The target is serine acetyltransferase.

Target sequence: MFIIDDIKVIFKRDPAAKNLFEVLFLYPGLHAIILHRIAHFLWRIKIPFIPRMISAFSRFLTGIEIHPGAKIGKRFFIDHGMGVVIGETAEIGDDVLLYQGATLGGTGKEKGKRHPTLGNDIVVGAGAKILGPVKIGNNCKIGAGSVVIQDVPDNSTVVGIPGRIVRRKGEKYPEDQLLHGNLPDIENIEIKRLYNKINELEKLIKKKKHKK

Starting minibinder: SELERLVDMAIEIVKGPDSDSPEGKQTIIAILEVILSMLIRQLAEHGPSMSDENRRLIREMIRKTTRMIRILKQ

Co-folded model of the target and the binder:
């Protein structure tokens, strides 16, 4: 059922799509979502190993990584596709478009919901990153290269690092609506504590580089 | 603070089992980019009123964060 809708949306969204043969053979975003829907079904009925193997094969074939646990709605379209990553607890509604390099990444150490929830009618620009169990409302546009770490209300356009709303409901939005305007001053004790944590993080990252 | 939370978040991901995966690397890099942006903004907005020691610590954190991003992108 969903696979037919996924094929149809390519013809609707991509003016270069000429015929069914080209779409079935030349669109890696379609290959990735078809394989994911198979892997997701096996995941839901608790088949071990095979869902992850299908996703690994899909990543090799397409350059697109979708964890079998991700819940993806109808008419899902990945344009260009290389480097897209969708994590295990991600939830995506209907009529969502992702460009190359878009990432739905998880934060936190718990097993539960730690990846984003996207509503319907969303466009995620090239290389944009949406992190943690944040909720992205319906009819939103996430600008290329943006990093979104907070909830985004319906009908919003978000840009920047960190992401901020620049338009909502078609109107230009004041700066800092997604993030607070002025950054509070950090007390001296907090600066020293932060410095120690950054040193710890640096040591961990360097240690992993050496093990490779 | 928000900065401390972001650093804690990055630490937990680096310690986690998926830190070498594409998802893990992209997530850590994105968090580091937010941390870097906030540190630069902290220095720009509050630097003149900081002690010399605090300015030095923030500048050092900026250097370390930049270096970490470069390491992960290699």
């Amino acid at each position: 059922m969903f696979i037919i809708d996924d094929i149809k949306v390519i013809f609707k969204r991509d003016p270069a799509a000429k015929n069914l043969f080209e779409v079935l053979f030349l669109y890696p975003g379609l290959h990735a979502i078809i394989l994911h829907r198979i892997a997701h079904f096996l995941w839901r009925i608790k088949i071990p190993f095979i869902p992850r193997m299908i996703s690994a094969f899909s990543r090799f074939l397409t350059g697109i990584e979708i964890h079998p646990g991700a819940k993806i709605g109808k008419r899902f379209f990945i344009d260009h596709g290389m480097g897209v990553v969708i994590g295990e607890t991600a939830e995506i509604g209907d009529d969502v478009l992702l460009y190359q390099g878009a990432t739905l990444g998880g934060t936190g150490k718990e097993k539960g919901k730690r990846h984003p929830t996207l509503g319907n009618d969303i466009v995620v620009g090239a290389g944009a990153k949406i992190l943690g169990p944040v909720k992205i409302g319906n009819n939103c546009k996430i600008g290329a290269g943006s990093v979104v770490i907070q909830d985004v209300p319906d009908n919003s356009t978000v840009v920047g690092i960190p992401g901020r709303i620049v338009r909502r409901k078609g109107e230009k939005y004041p700066e800092d609506q997604l993030l607070h305007g002025n950054l509070p001053d950090i007390e001296n004790i907090e600066i020293k504590r932060l410095y120690n944590k950054i040193n710890e993080l640096e040591k961990l990252i360097k240690k992993k580089k050496h093990k490779k | 603070s928000e900065l401390e939370r972001l650093v804690d978040m990055a630490i937990e991901i680096v310690k986690g089992p998926d830190s070498d995966s594409p998802e893990g690397k992209q997530t850590i890099i994105a968090i580091l980019e937010v941390i870097l942006s906030m540190l630069i903004r902290q220095l720009a907005e509050h630097g003149p009123s900081m002690s010399d020691e605090n300015r030095r610590l923030i500048r050092e954190m900026i250097r370390k964060t930049t270096r970490m991003i470069r390491i992960l992108k290699q």

All structures and binding changes described here are a computational model's predictions, not experimental observations.

What does N54->D do in the binder's third helix?

The mutant is predicted to bind about as well as the template, meaning the best design so far, and is not kept. Aspartate, like asparagine, hydrogen-bonds to target N188 and rests against I191. The two are similar in shape, and the added charge seems to matter little.

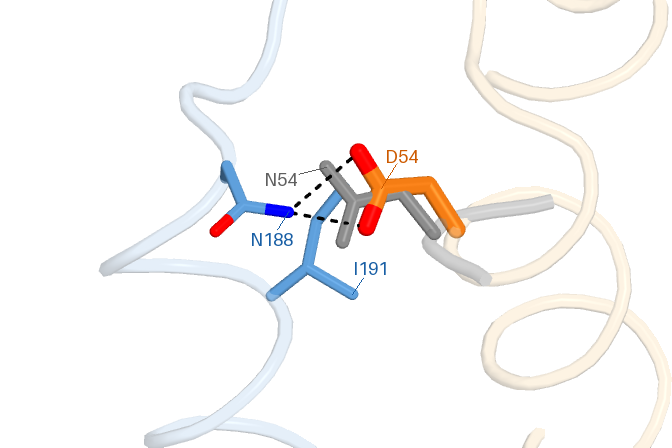
N54->D beside target N188 and I191, with the old side chain in gray, the new one in orange and target residues in blue. These views use one predicted model apiece and draw its polar contacts as dashes; the text counts only contacts that most of the models share.

How does M38->Y fare in the second helix?

Predicted binding holds level, so the template stays. Methionine only grazes target L183, whereas the larger tyrosine ring lies against both L183 and P162. Elsewhere, binder I71 loses touch with target K206, which may offset the gain.

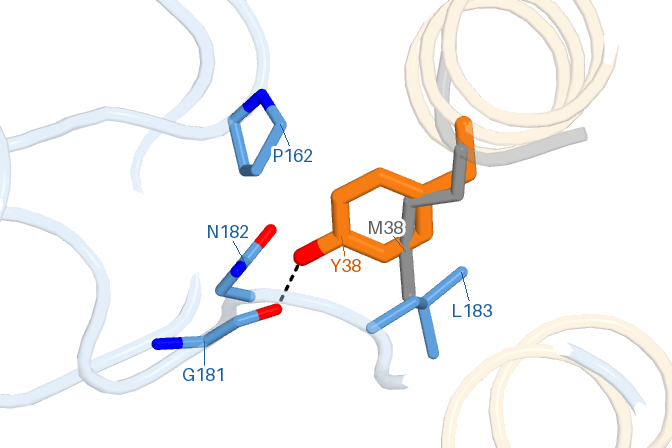
M38->Y with target P162, G181, N182 and L183.

What happens with D20->P, in the loop between the first two helices?

This mutant is predicted to bind worse and is dropped. Aspartate forms a salt bridge with target K212, while proline finds no lasting partner. Nearby contacts shift too, with binder D18 pairing with target R114 and binder Q26 moving from target K129 to T103. The cost may come from the lost charge pair, from proline constraining the loop, or from both.

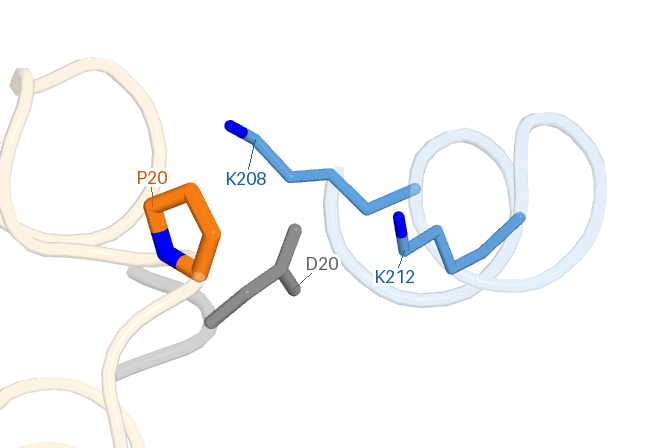
D20->P with target K208 and K212.

What about V14->F in the first helix?

The prediction is essentially unchanged, and valine stays. Phenylalanine meets the same target residues, L204, I205 and K208, while binder A10 loses contact with target L201. This part of the target's helix appears to accept a ring without rewarding the bulk.

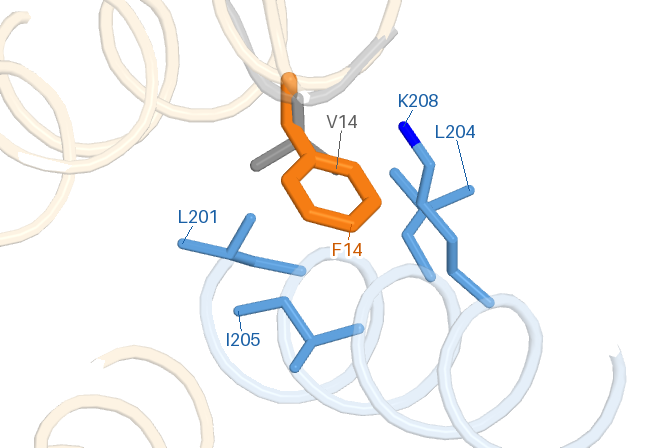
V14->F with target L201, L204, I205 and K208.

How does G16->R, just after the first helix, affect binding?

The mutant is predicted to bind better and becomes the template. Glycine has no regular contact with the target. Arginine reaches target E110, and its backbone hydrogen-bonds to K208, as the backbone of binder V14 now does. Binder E12 also meets target G108. A long, positive side chain plausibly suits the acidic E110 and helps settle the loop, despite lying near the target's positive R114.

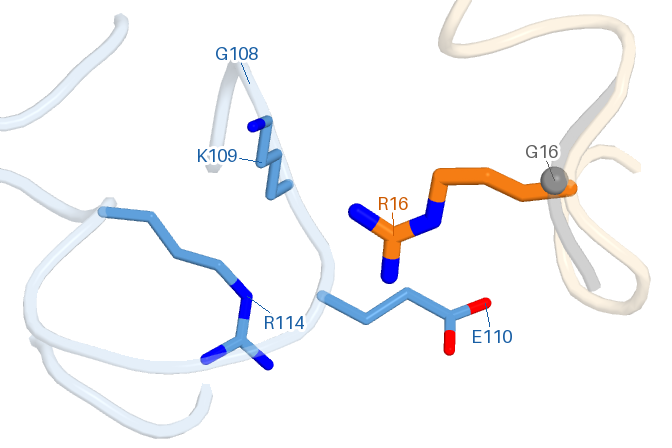
G16->R with target G108, K109, E110 and R114.

What comes of I11->L + A30->G, in the first and second helices?

Together they are predicted to bind better, and both join G16->R in the template. Leucine keeps isoleucine's contacts with target E200 and L201 and adds K197. Alanine sits against target K129, L131 and V147, which glycine only brushes. Binder V7 and V14 gain nonpolar contacts with target L194 and L201, respectively, although V14 leaves I205 and binder R16 loses its backbone bond to K208. The helices may seat more comfortably, but neither mutation is tested alone, so neither can take the credit.

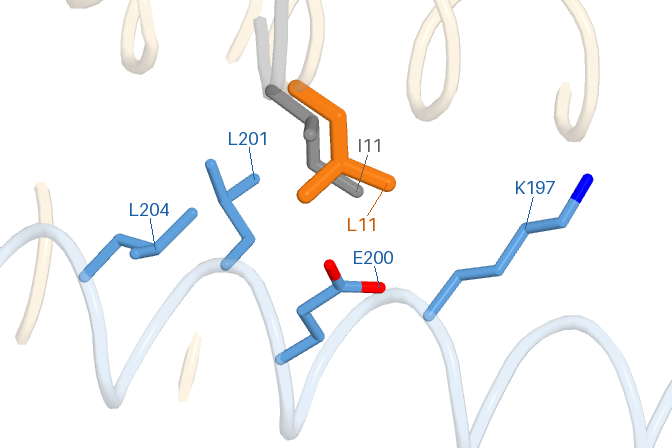
I11->L with target K197, E200, L201 and L204.

Does E12->K + L57->V, in the first and third helices, make a difference?

No real difference is predicted, and neither is adopted. Glutamate touches target G108, whereas lysine only skims K109. The shorter valine still reaches target I191 and Y195, as leucine does, so a smaller nonpolar group appears sufficient there.

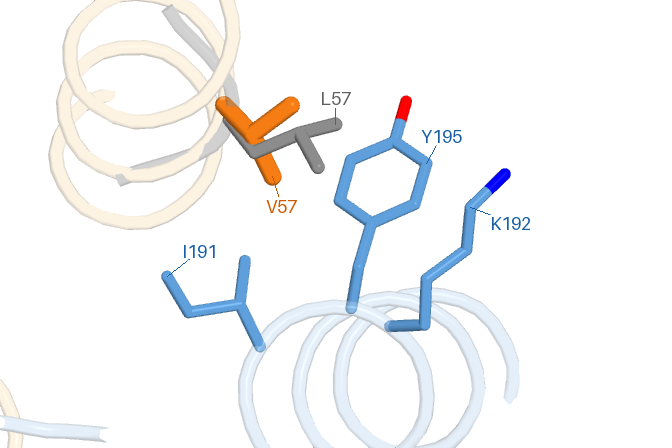
L57->V with target I191, K192 and Y195.

How does the second helix take E33->Q + L39->K?

The pair is predicted to bind much like the template and is set aside. Glutamine turns the salt bridge with target K129 into a hydrogen bond, keeps I161 and adds V147. At binder position 39, leucine lightly touches target L194 and I198, and lysine is just as loosely engaged with P184 and L194. That marginal role may explain why a charge is tolerated.

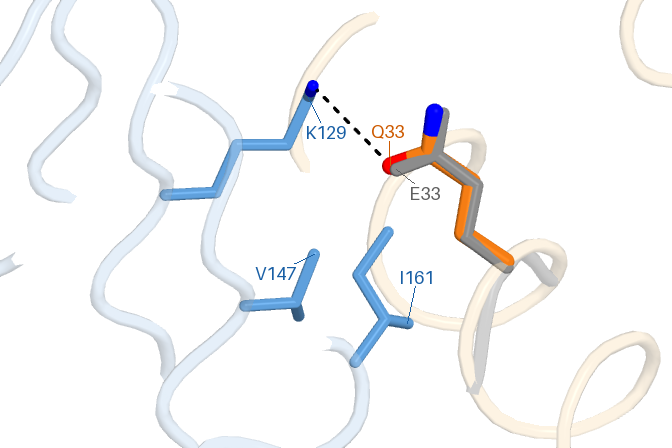
E33->Q with target K129, V147 and I161.

What is the effect of E33->L + R67->W, in the second and third helices?

Predicted binding again stays level, leaving the template in place. Leucine gives up the salt bridge to target K129 and lies against V147 and I161. Tryptophan gives up arginine's salt bridge to target E202 but rests along E202 and K206, removing a positive charge from beside that lysine. Nonpolar contact may make up for the lost charge pairs.

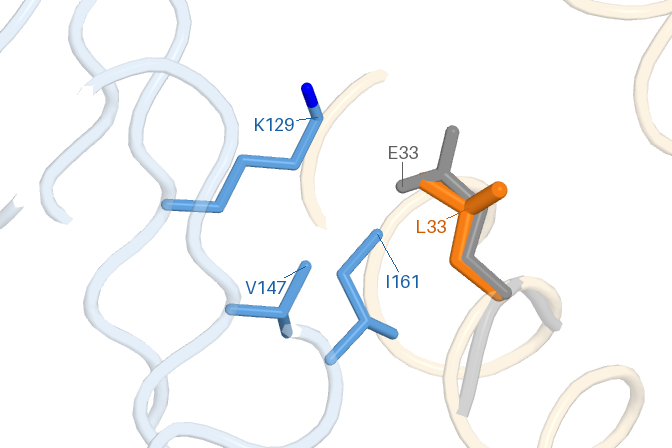
E33->L with target K129, V147 and I161.

What does E33->Q do on its own?

It is predicted to bind no better or worse, and is not kept. This time glutamine retains only the contact with target I161 and makes no bond to K129. The salt bridge therefore looks dispensable.

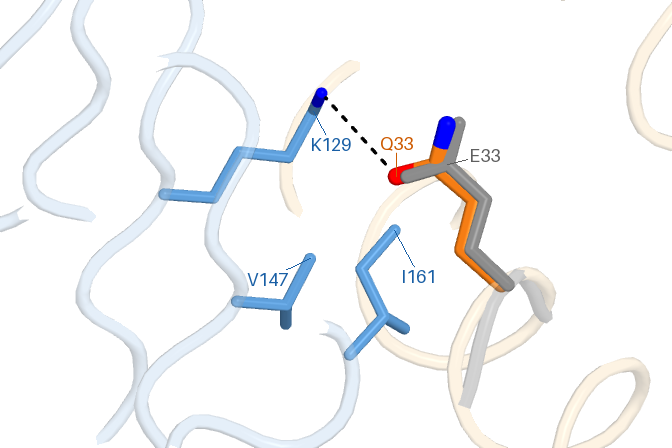
E33->Q as a single mutation, with target K129, V147 and I161.

What follows from E23->T, near the start of the second helix?

The model predicts worse binding, so glutamate stays. It reaches along target V85 and G105 and hydrogen-bonds to H115 and the backbone of G106. Threonine loses all of these and bonds to target E65 instead. Although that removes a negative charge from beside E65, the short side chain probably cannot reach the partners that anchor this end of the helix.

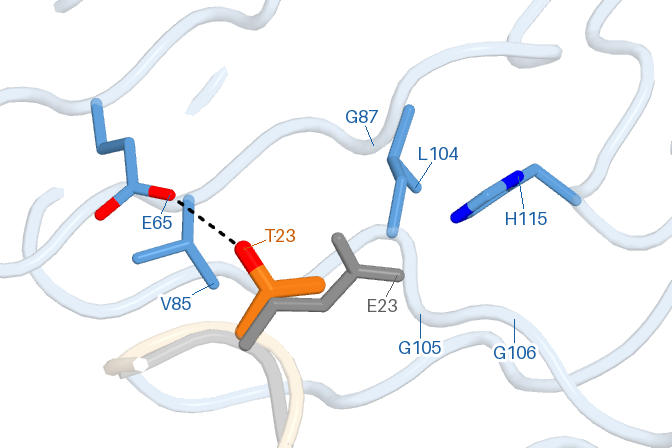
E23->T with target E65, V85, G87, L104, G105, G106 and H115.

Where does V14->S + L32->I, in the first and second helices, lead?

The mutant is predicted to bind on a par with the template and is not carried forward. Valine touches target L201, L204 and K208, while serine keeps L204 and bonds to K208 through its backbone. At binder position 32, leucine only brushes target L201 and I205, but isoleucine settles against L201, perhaps covering what serine leaves open.

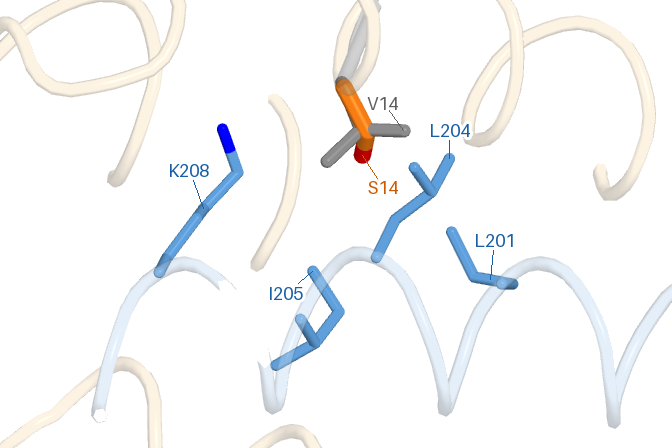
V14->S with target L201, L204, I205 and K208.

What if the charge is reversed with E33->K?

Little changes in predicted binding, and the template stands. Lysine loses the salt bridge to target K129 but still touches I161, while binder Q26 picks up a hydrogen bond to K129. Glutamate, glutamine, leucine and lysine all reach I161, which suggests that this position has no strong charge preference.

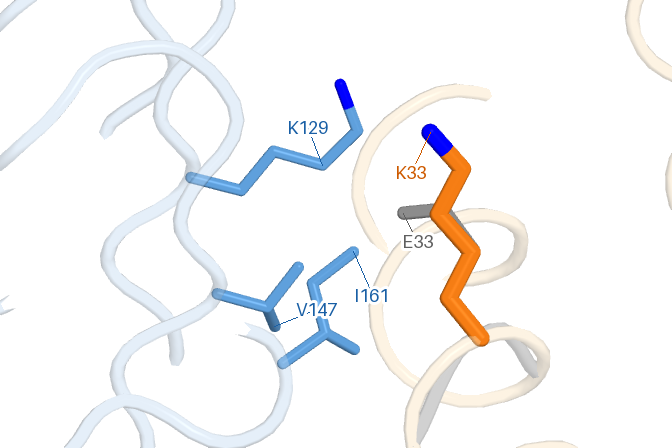
E33->K with target K129, V147 and I161.

How does M61->K play out in the third helix?

Binding is predicted to be worse, and the mutation is discarded. Methionine nestles against target L194, Y195 and I198. Lysine keeps those neighbors and adds contact with I191, including a hydrogen bond to its backbone, while binder K64 loses Y195. The likely problem is placing a charge in a nonpolar patch, at a cost that one hydrogen bond does not repay.

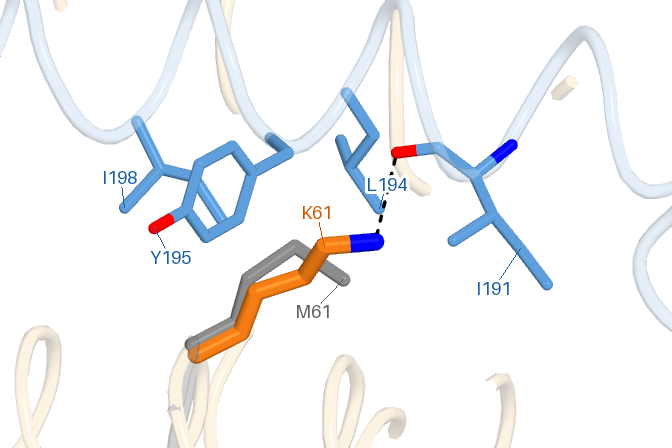
M61->K with target I191, L194, Y195 and I198.

What results from V7->A + P22->L, in the first and second helices?

The pair is predicted to bind about equally well, and neither is retained. Alanine keeps target K197 but loses valine's contacts with L194 and I198. Leucine exchanges proline's target neighbors, R59 and E65, for G83 and V85. A nonpolar gain at one site might balance a loss at the other, but the pair cannot establish that.

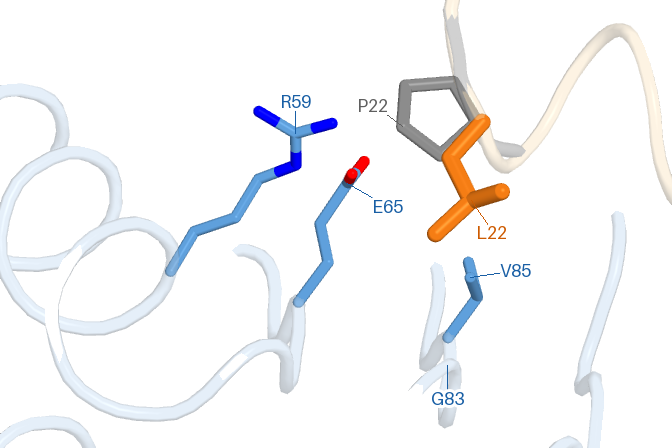
P22->L with target R59, E65, G83 and V85.

What does shortening a second-helix side chain with E45->A do?

It leaves predicted binding where it was, and the template is unchanged. Glutamate leans against target L183, while alanine has no consistent contact. That touch apparently contributes little.

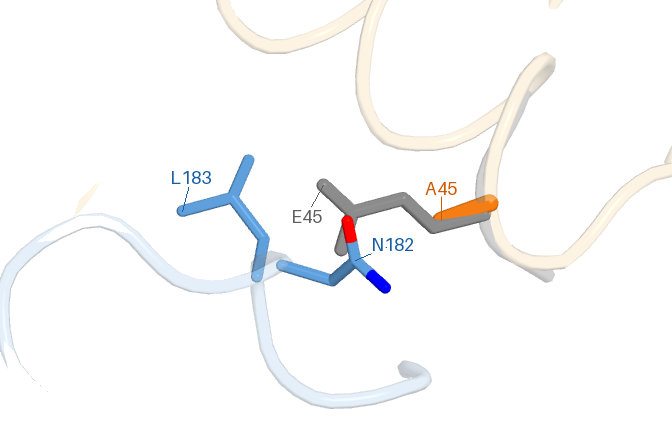
E45->A with target N182 and L183.

How does E60->D compare in the third helix?

The mutant is predicted to bind similarly and is passed over. Both acids lie against target Y195, and aspartate also hydrogen-bonds to it. The bond may add little because water can satisfy the same polar groups.

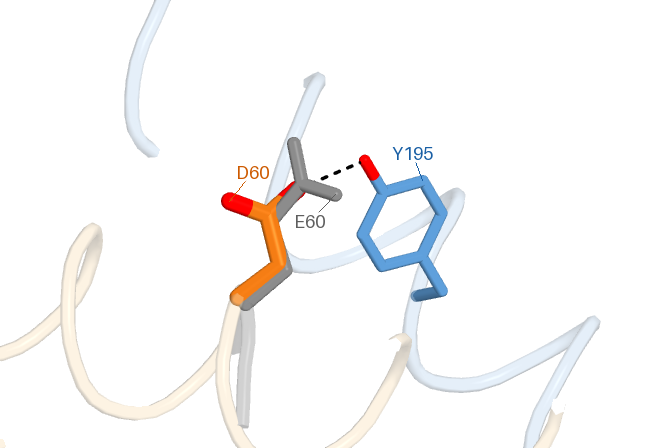
E60->D with target Y195.

What does A10->Q do in the first helix?

No appreciable change is predicted, so alanine stays. Both residues touch target L201, and at target I205 binder V14 gains a contact as binder I71 loses one. There seems to be room for a longer, polar side chain, but no benefit from it.

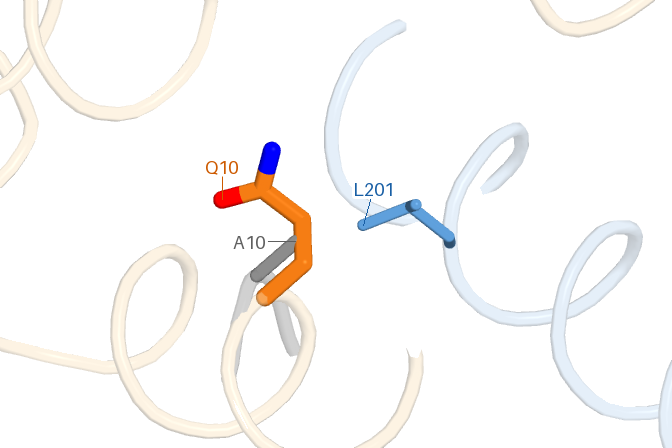
A10->Q with target L201.

Which design comes out best overall?

The one carrying G16->R + I11->L + A30->G, which is predicted to bind far better than the starting design. In its final model, binder R16 hydrogen-bonds to the backbone of target G108, so its benefit may not depend on E110.

Final sequence: SELERLVDMALEIVKRPDSDSPEGKQTIIGILEVILSMLIRQLAEHGPSMSDENRRLIREMIRKTTRMIRILKQ

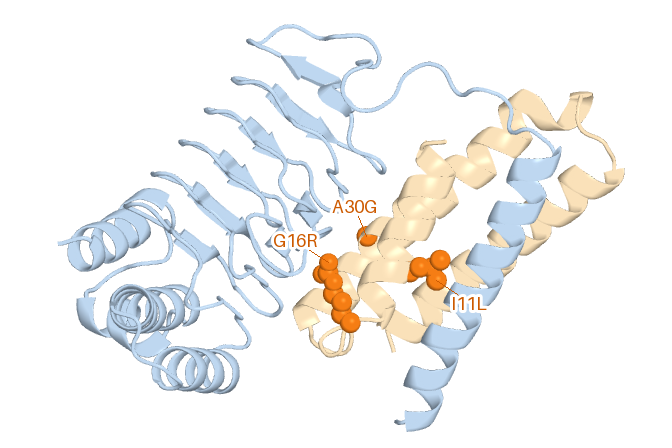
The final complex, with the target in pale blue, the binder in pale orange and side chains that differ from the start as orange spheres.

What does this target want from a binder?

The predictions favor nonpolar side chains along the target helix that carries I191, L194, Y195, I198, L201 and I205. Binder V7, L11, V14, L57, M61 and M68 cover this stripe, and position 61 is best kept free of a charge such as lysine's. Beside it, binder E4, D8, K15 and K64 form salt bridges with target R193, K197, E200 and E202, though these binder positions are untested.

Near the target's loops, the predictions favor a long hydrogen-bond acceptor like glutamate at binder position 23, reaching target G106 and H115, and arginine over glycine at position 16. Leucine at 11 and glycine at 30 are favored as a pair. Threonine at 23 and proline in place of aspartate at 20 are substitutions to avoid.

Binder positions 10, 14, 33, 38, 45, 54 and 60 tolerate the changes tried without predicted gain. Extra bulk or another hydrogen bond is not enough in itself, and the predictions favor side chains whose reach and polarity match the patch they face.